# Reading a nanobody interface on a MerR-type protein

Our target is an HTH merR-type domain-containing protein, where HTH stands for helix-turn-helix. The site is mostly helical, with some loops, and it places hydrophobic patches beside charged side chains. Every structure and binding effect here is predicted, and nothing has been measured.

Here is the target: MLIGELAERAGVSTRTLRFYEQQGLITARRAPNGYRQYDESDLRLVAQIRSLLAAGFTLEETRPFVDCLRSGHATGDACPEPVAVYRRKLAEIDAEIRTLVRRRADVAAQLARACPGCTVPQEATNDHGDQRDLRRAGAERPGPGPGRLLGRLVPAVQDDRADP

And here is the starting nanobody: QVQLQESGGGLVQAGGSLRLSCAASGFVSSIQAEGWYRQAPGKEREFVAAIKKFGPTNYADSVKGRFTISRDNAKNTVYLQMNSLKPEDTAVYYCAALRHNPEGPVYYWGQGTQVTVSS

We number each chain sequentially, with no antibody scheme. At the outset, the binder's CDR1 loop lies against target G56, T58, L59 and E96. CDR2 faces target E61, R88 and E92, while CDR3 rests on target F19, R50, L53 and A54. We compare each mutant with the parent sequence, meaning the best design so far.

## N101T

With N101T in CDR3, predicted affinity rises. Asparagine only grazes target L53, and so does threonine, so the contacts do not explain the gain. The binder shifts, perhaps because branched threonine favors a different loop shape. We carry T101 forward.

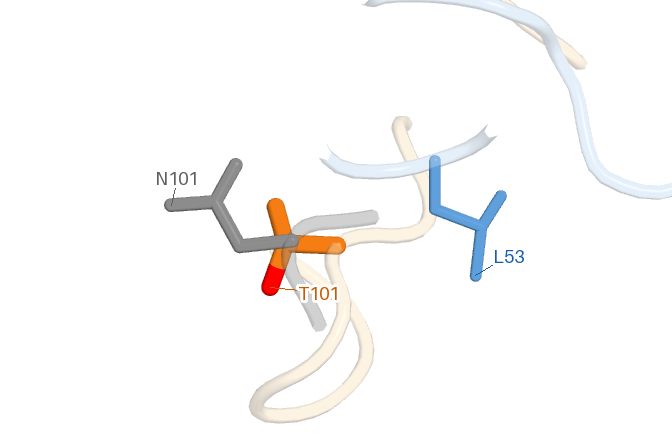
N101T beside target L53, with the old side chain gray, the new one orange and the target blue. Only one of the repeated predictions is pictured each time, with dashes for its possible hydrogen bonds; the discussion ignores those that don't recur across predictions.

## F54Y

F54Y in CDR2 brings a predicted gain. Phenylalanine lies against target E61 and R88. Tyrosine lies against E60 and E61 and hydrogen bonds to E61 and R88. A ring with a hydroxyl probably suits this charged surface better than a bare ring. Y54 joins the parent sequence.

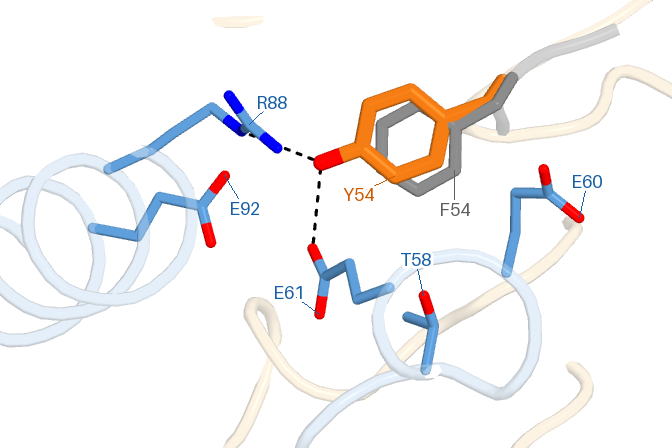
F54Y with target E60, E61 and R88.

## V106L

V106L leaves predicted affinity about the same. This CDR3 valine touches target P142, whereas the longer leucine finds no lasting partner as the binder moves. That contact appears dispensable, but with nothing gained, we keep valine.

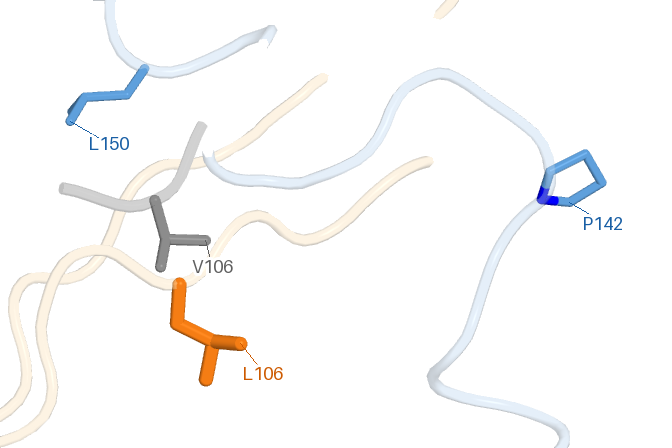
V106L with target P142 and L150.

## K53Y

When we make K53Y in CDR2, predicted affinity falls sharply. Lysine forms salt bridges with target E61 and E92, despite the positive K89 nearby. With tyrosine, the binder cannot be placed reliably at all. We infer that these glutamates need a positive partner, and K53 stays.

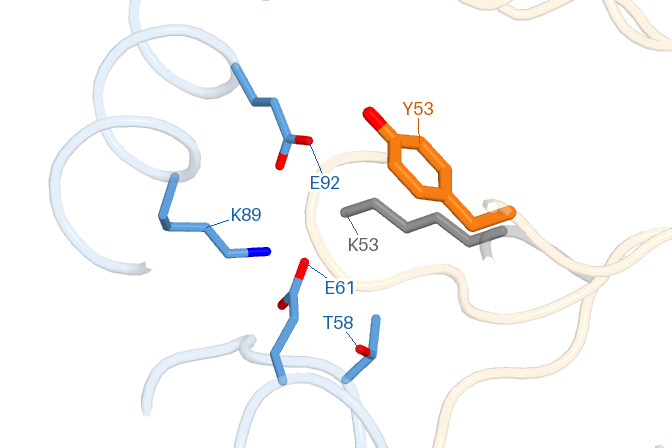
K53Y laid onto the parent's pose, with target E61, K89 and E92.

## I31Q

I31Q in CDR1 is predicted to be severely damaging. Isoleucine hardly reaches target T58, yet the glutamine mutant has no dependable binding arrangement. Direct contact cannot account for this. Perhaps the hydrophobic isoleucine supports the loop from within, and we retain it.

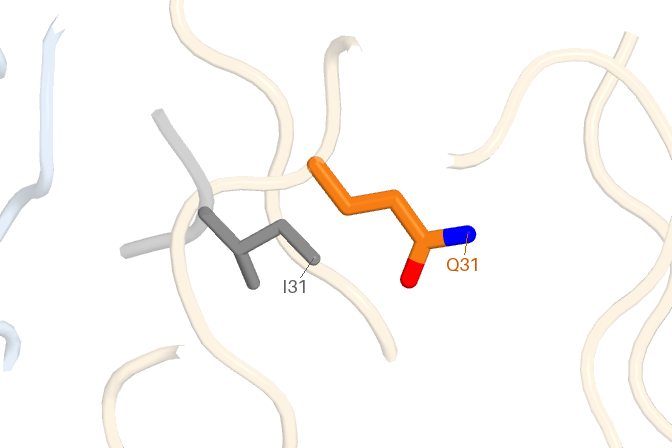
I31Q, with no target residue close enough to draw.

## P56E and Y107F

Together, P56E and Y107F are predicted to be tolerated. In CDR2, proline has no regular partner, and glutamate just brushes target P155. In CDR3, tyrosine skims target D163, while phenylalanine nestles among P146, L149, L150 and L153.

The binder shifts, bringing its Y37, A50 and L98 against those leucines but taking Y54 off target E60. The added hydrophobic contact yields no net advantage, so neither mutation is kept.

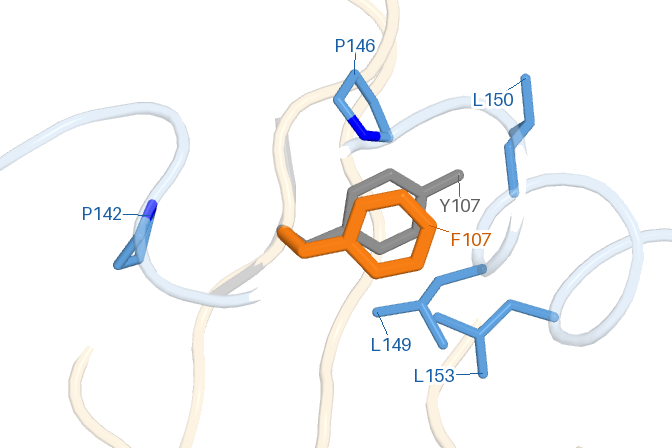
Y107F with target P146, L149, L150 and L153, the old binder laid onto the new pose.

## P102T

P102T is predicted to diminish binding. This CDR3 proline fits against target R50, L53 and A54, and its backbone hydrogen bonds to R50. Threonine, in a shifted pose, still meets R50 and A54 but loses L53 and the hydrogen bond. Proline's rigid ring may hold the backbone in place, and it remains.

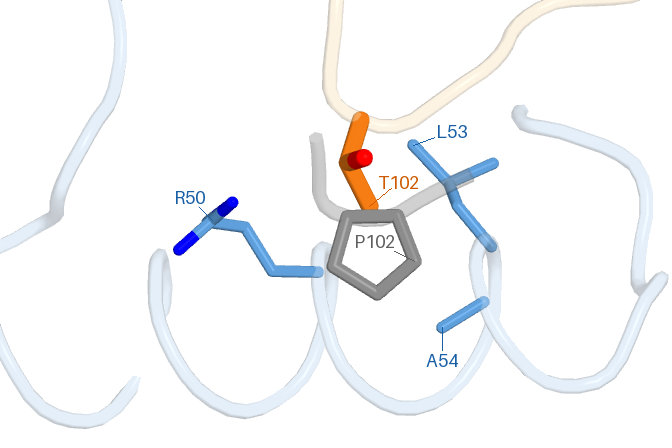
P102T with target R50, L53 and A54.

## K52V and Y107N

Combining K52V with Y107N gives a large predicted loss. Locally, we see new contacts: V52 reaches target L150 where lysine had no stable partner, and N107 meets V154 where tyrosine only skimmed D163.

But the binder moves. Its K53 loses the salt bridge to target E61, and Y54 loses its E60 contact and E61 hydrogen bond. That disruption probably outweighs the additions, though we cannot assign it to either mutation. We discard both.

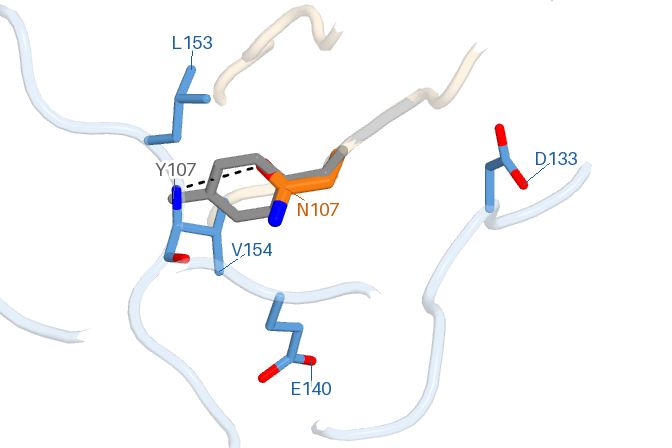
Y107N with target L153 and V154, the old binder laid onto the new pose.

## Y107L

Predicted affinity holds steady with Y107L. As the pose changes, leucine trades tyrosine's faint contact with target D163 for packing against L150. Leucine beside leucine is reasonable chemistry, but it evidently adds little here, and the parent sequence stands.

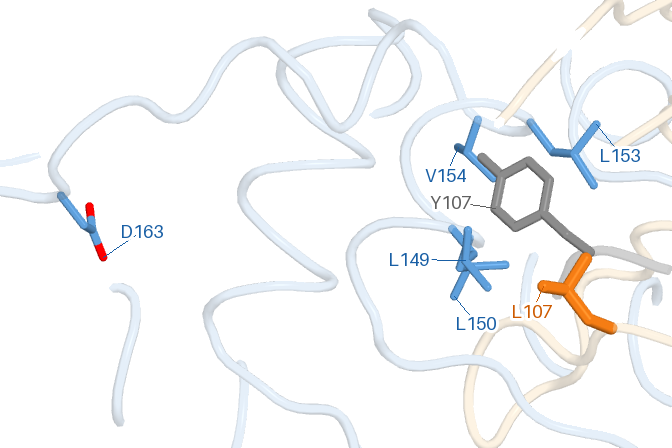
Y107L with target L150, L153 and D163.

## S30H and P102W

With S30H and P102W, predicted affinity falls steeply. In the parent sequence, little S30 sits against target G56, and P102 occupies the R50, L53 and A54 patch. The mutant gives no trustworthy structure to inspect. Either larger side chain might crowd a close fit, and neither goes forward.

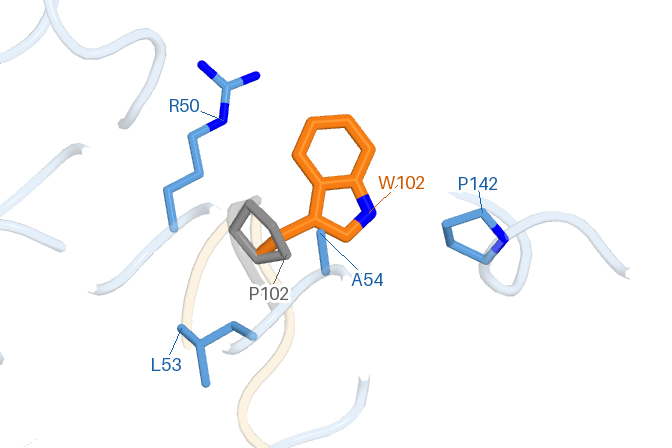
P102W with target R50, L53, A54 and P142.

## R99V and Y107F

The pair R99V and Y107F is predicted to be neutral. Arginine lightly touches target L53, A54 and G56, and valine makes no consistent contact. Position 107 leaves the edge of target D163 for hydrophobic V154 and V157.

As the binder shifts, its Q1 meets target G138, F47 meets A156, and Q32 hydrogen bonds to the E60 backbone, while F27 leaves G56. Notice that F107 has different partners than before, which suggests it has no single pocket. We keep the parent sequence.

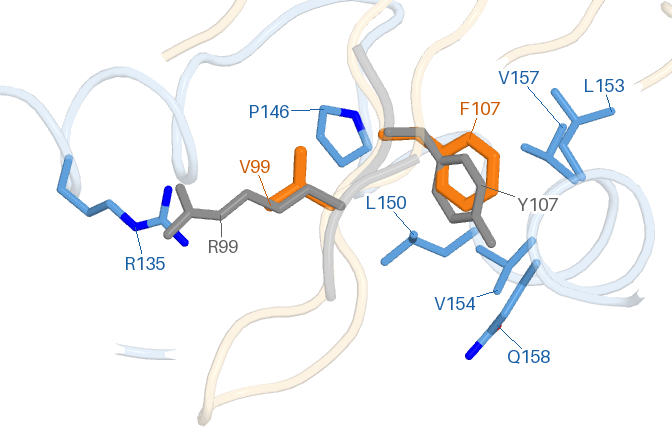
Y107F and R99V with target L153, V154 and V157.

## Q32H

Q32H in CDR1 is predicted to be tolerated. Glutamine rests on target T58 and L59 and hydrogen bonds to the L59 backbone. Histidine merely brushes T58 and V157 in an altered pose. The contacts do not explain why this costs so little. Histidine is not adopted.

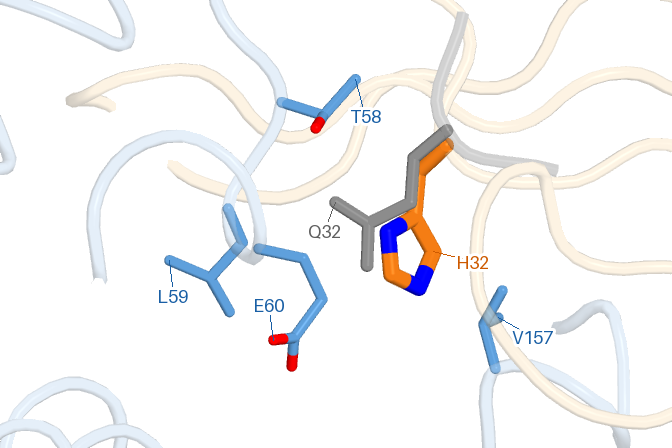
Q32H with target T58, L59 and V157.

## Q32D and E103D

Q32D with E103D is predicted to be advantageous. D32 keeps glutamine's contact with target T58 and its hydrogen bond to the L59 backbone, though it no longer packs against L59. Position 103 only grazes target R50, before and after.

Elsewhere, framework residues R45 and W109 gain contact with target L149. The shorter side chains may let the binder settle more snugly, but we cannot separate their effects. Both enter the parent sequence.

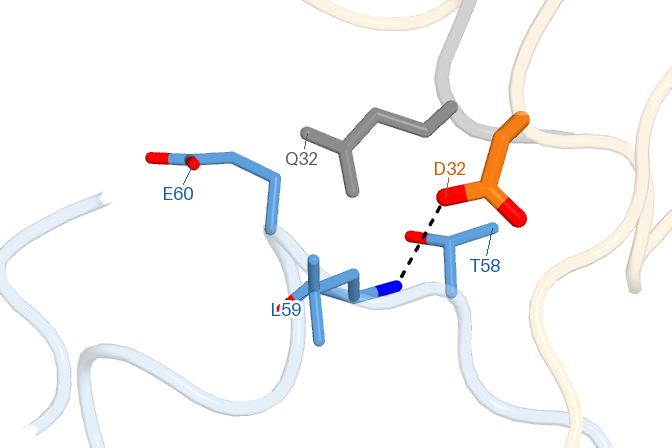
Q32D with target T58, L59 and E60.

## R99V

On its own, R99V makes no appreciable difference to predicted affinity. In the current parent sequence, arginine hydrogen bonds to the backbone of target L53. Valine loses that bond, and the shifted binder also gives up F27 against target G56, and R45 and W109 against L149. These contacts seem individually modest, but we stay with arginine.

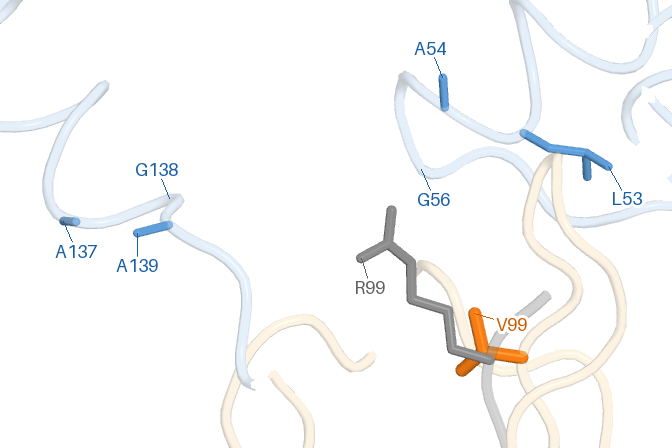
R99V with target L53, A54 and G56.

## K53N

K53N produces a heavy predicted loss. Short, neutral asparagine gives up lysine's salt bridges to target E61 and E92 and finds nothing lasting instead. The binder shifts, and neighboring Y54 loses its hold on E60 and E61. An aromatic and a small polar replacement both fare badly, which points to lysine's charge and reach. We keep it.

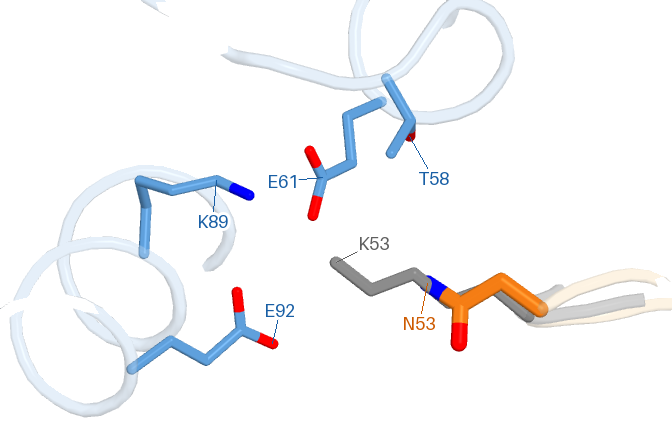
K53N with target E61, K89 and E92.

## R99Q and P102W

For R99Q plus P102W, predicted affinity falls. Glutamine loses arginine's hydrogen bond to the target L53 backbone. Tryptophan still touches R50 and A54, but lacks proline's L53 contact and backbone bond to R50.

This resembles P102T, and R99V is tolerated, so we suspect position 102, although the pair cannot prove it. Neither mutation is retained.

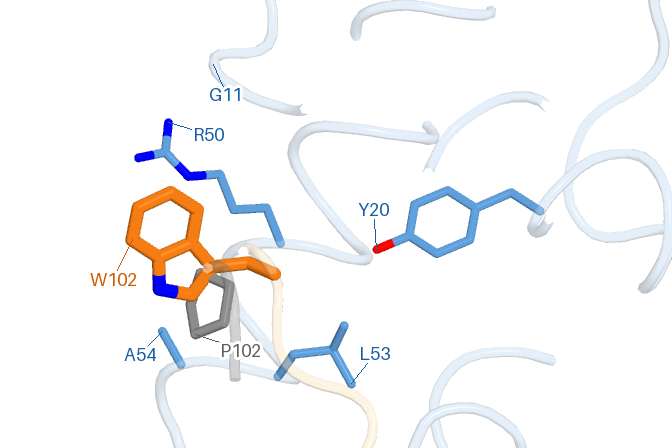
P102W with target R50, L53 and A54.

## F27S and Y59F

F27S and Y59F leave predicted binding essentially unchanged. Position 27 gives up its ring contact with target G56 and only brushes E96, while binder S30 gains a hydrogen bond to the G56 backbone, possibly compensating. Binder position 59 loses its backbone hydrogen bond to target R152. The parent sequence stands.

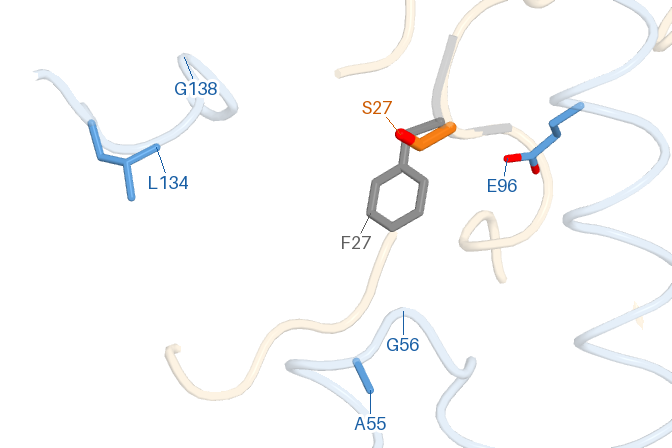
F27S with target G56 and E96.

## E34T

E34T in CDR1 brings neither a predicted gain nor a loss. Glutamate scarcely touches target L153, and threonine has no persistent contact in the shifted pose. The position seems peripheral to this interface, and we leave it alone.

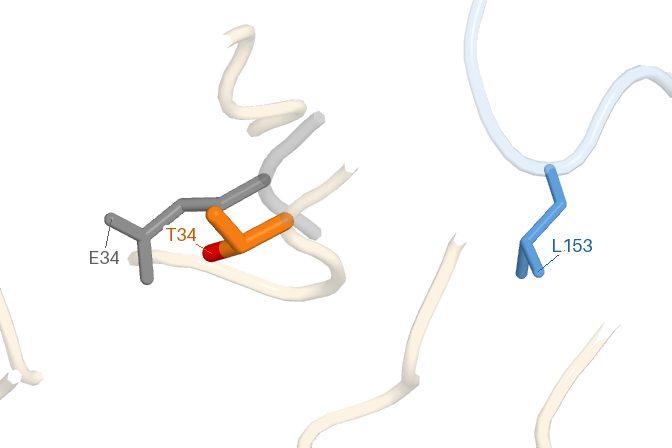
E34T beside target L153.

## N101T, F54Y, Q32D and E103D together

The best design combines N101T, F54Y, Q32D and E103D. It shows a large predicted gain over the start, and its interface is modelled with confidence.

Here is its sequence: QVQLQESGGGLVQAGGSLRLSCAASGFVSSIDAEGWYRQAPGKEREFVAAIKKYGPTNYADSVKGRFTISRDNAKNTVYLQMNSLKPEDTAVYYCAALRHTPDGPVYYWGQGTQVTVSS

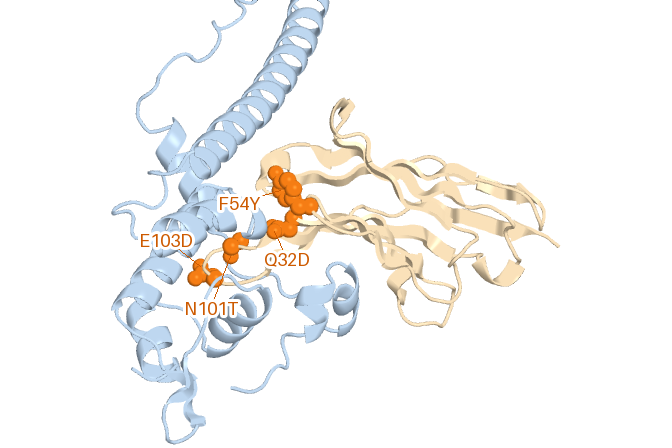
The whole final complex, with the target pale blue, the binder pale orange and the side chains at D32, Y54, T101 and D103 as orange spheres.

So what does this target want? At its acidic patch of E60, E61 and E92, the predictions favor a long, positive lysine at binder position 53, beside a ring that can hydrogen bond at 54. Against target R50, L53 and A54, they favor compact proline at 102, preceded by threonine. Binder H100 covers target F19 and L59, and binder V28 and S29 engage E96, although no mutant tests these three.

In CDR1, the predictions favor keeping hydrophobic I31, and they favor aspartate at 32 when paired with aspartate at 103 in CDR3. Keeping position 30 small is a sensible precaution. Extra hydrophobic contact from binder position 107 offers no predicted benefit.

Above all, the predictions favor avoiding a neutral residue at 53, polar glutamine at 31, replacement of proline 102, and new contacts that come at the price of pulling CDR2 away from target E61.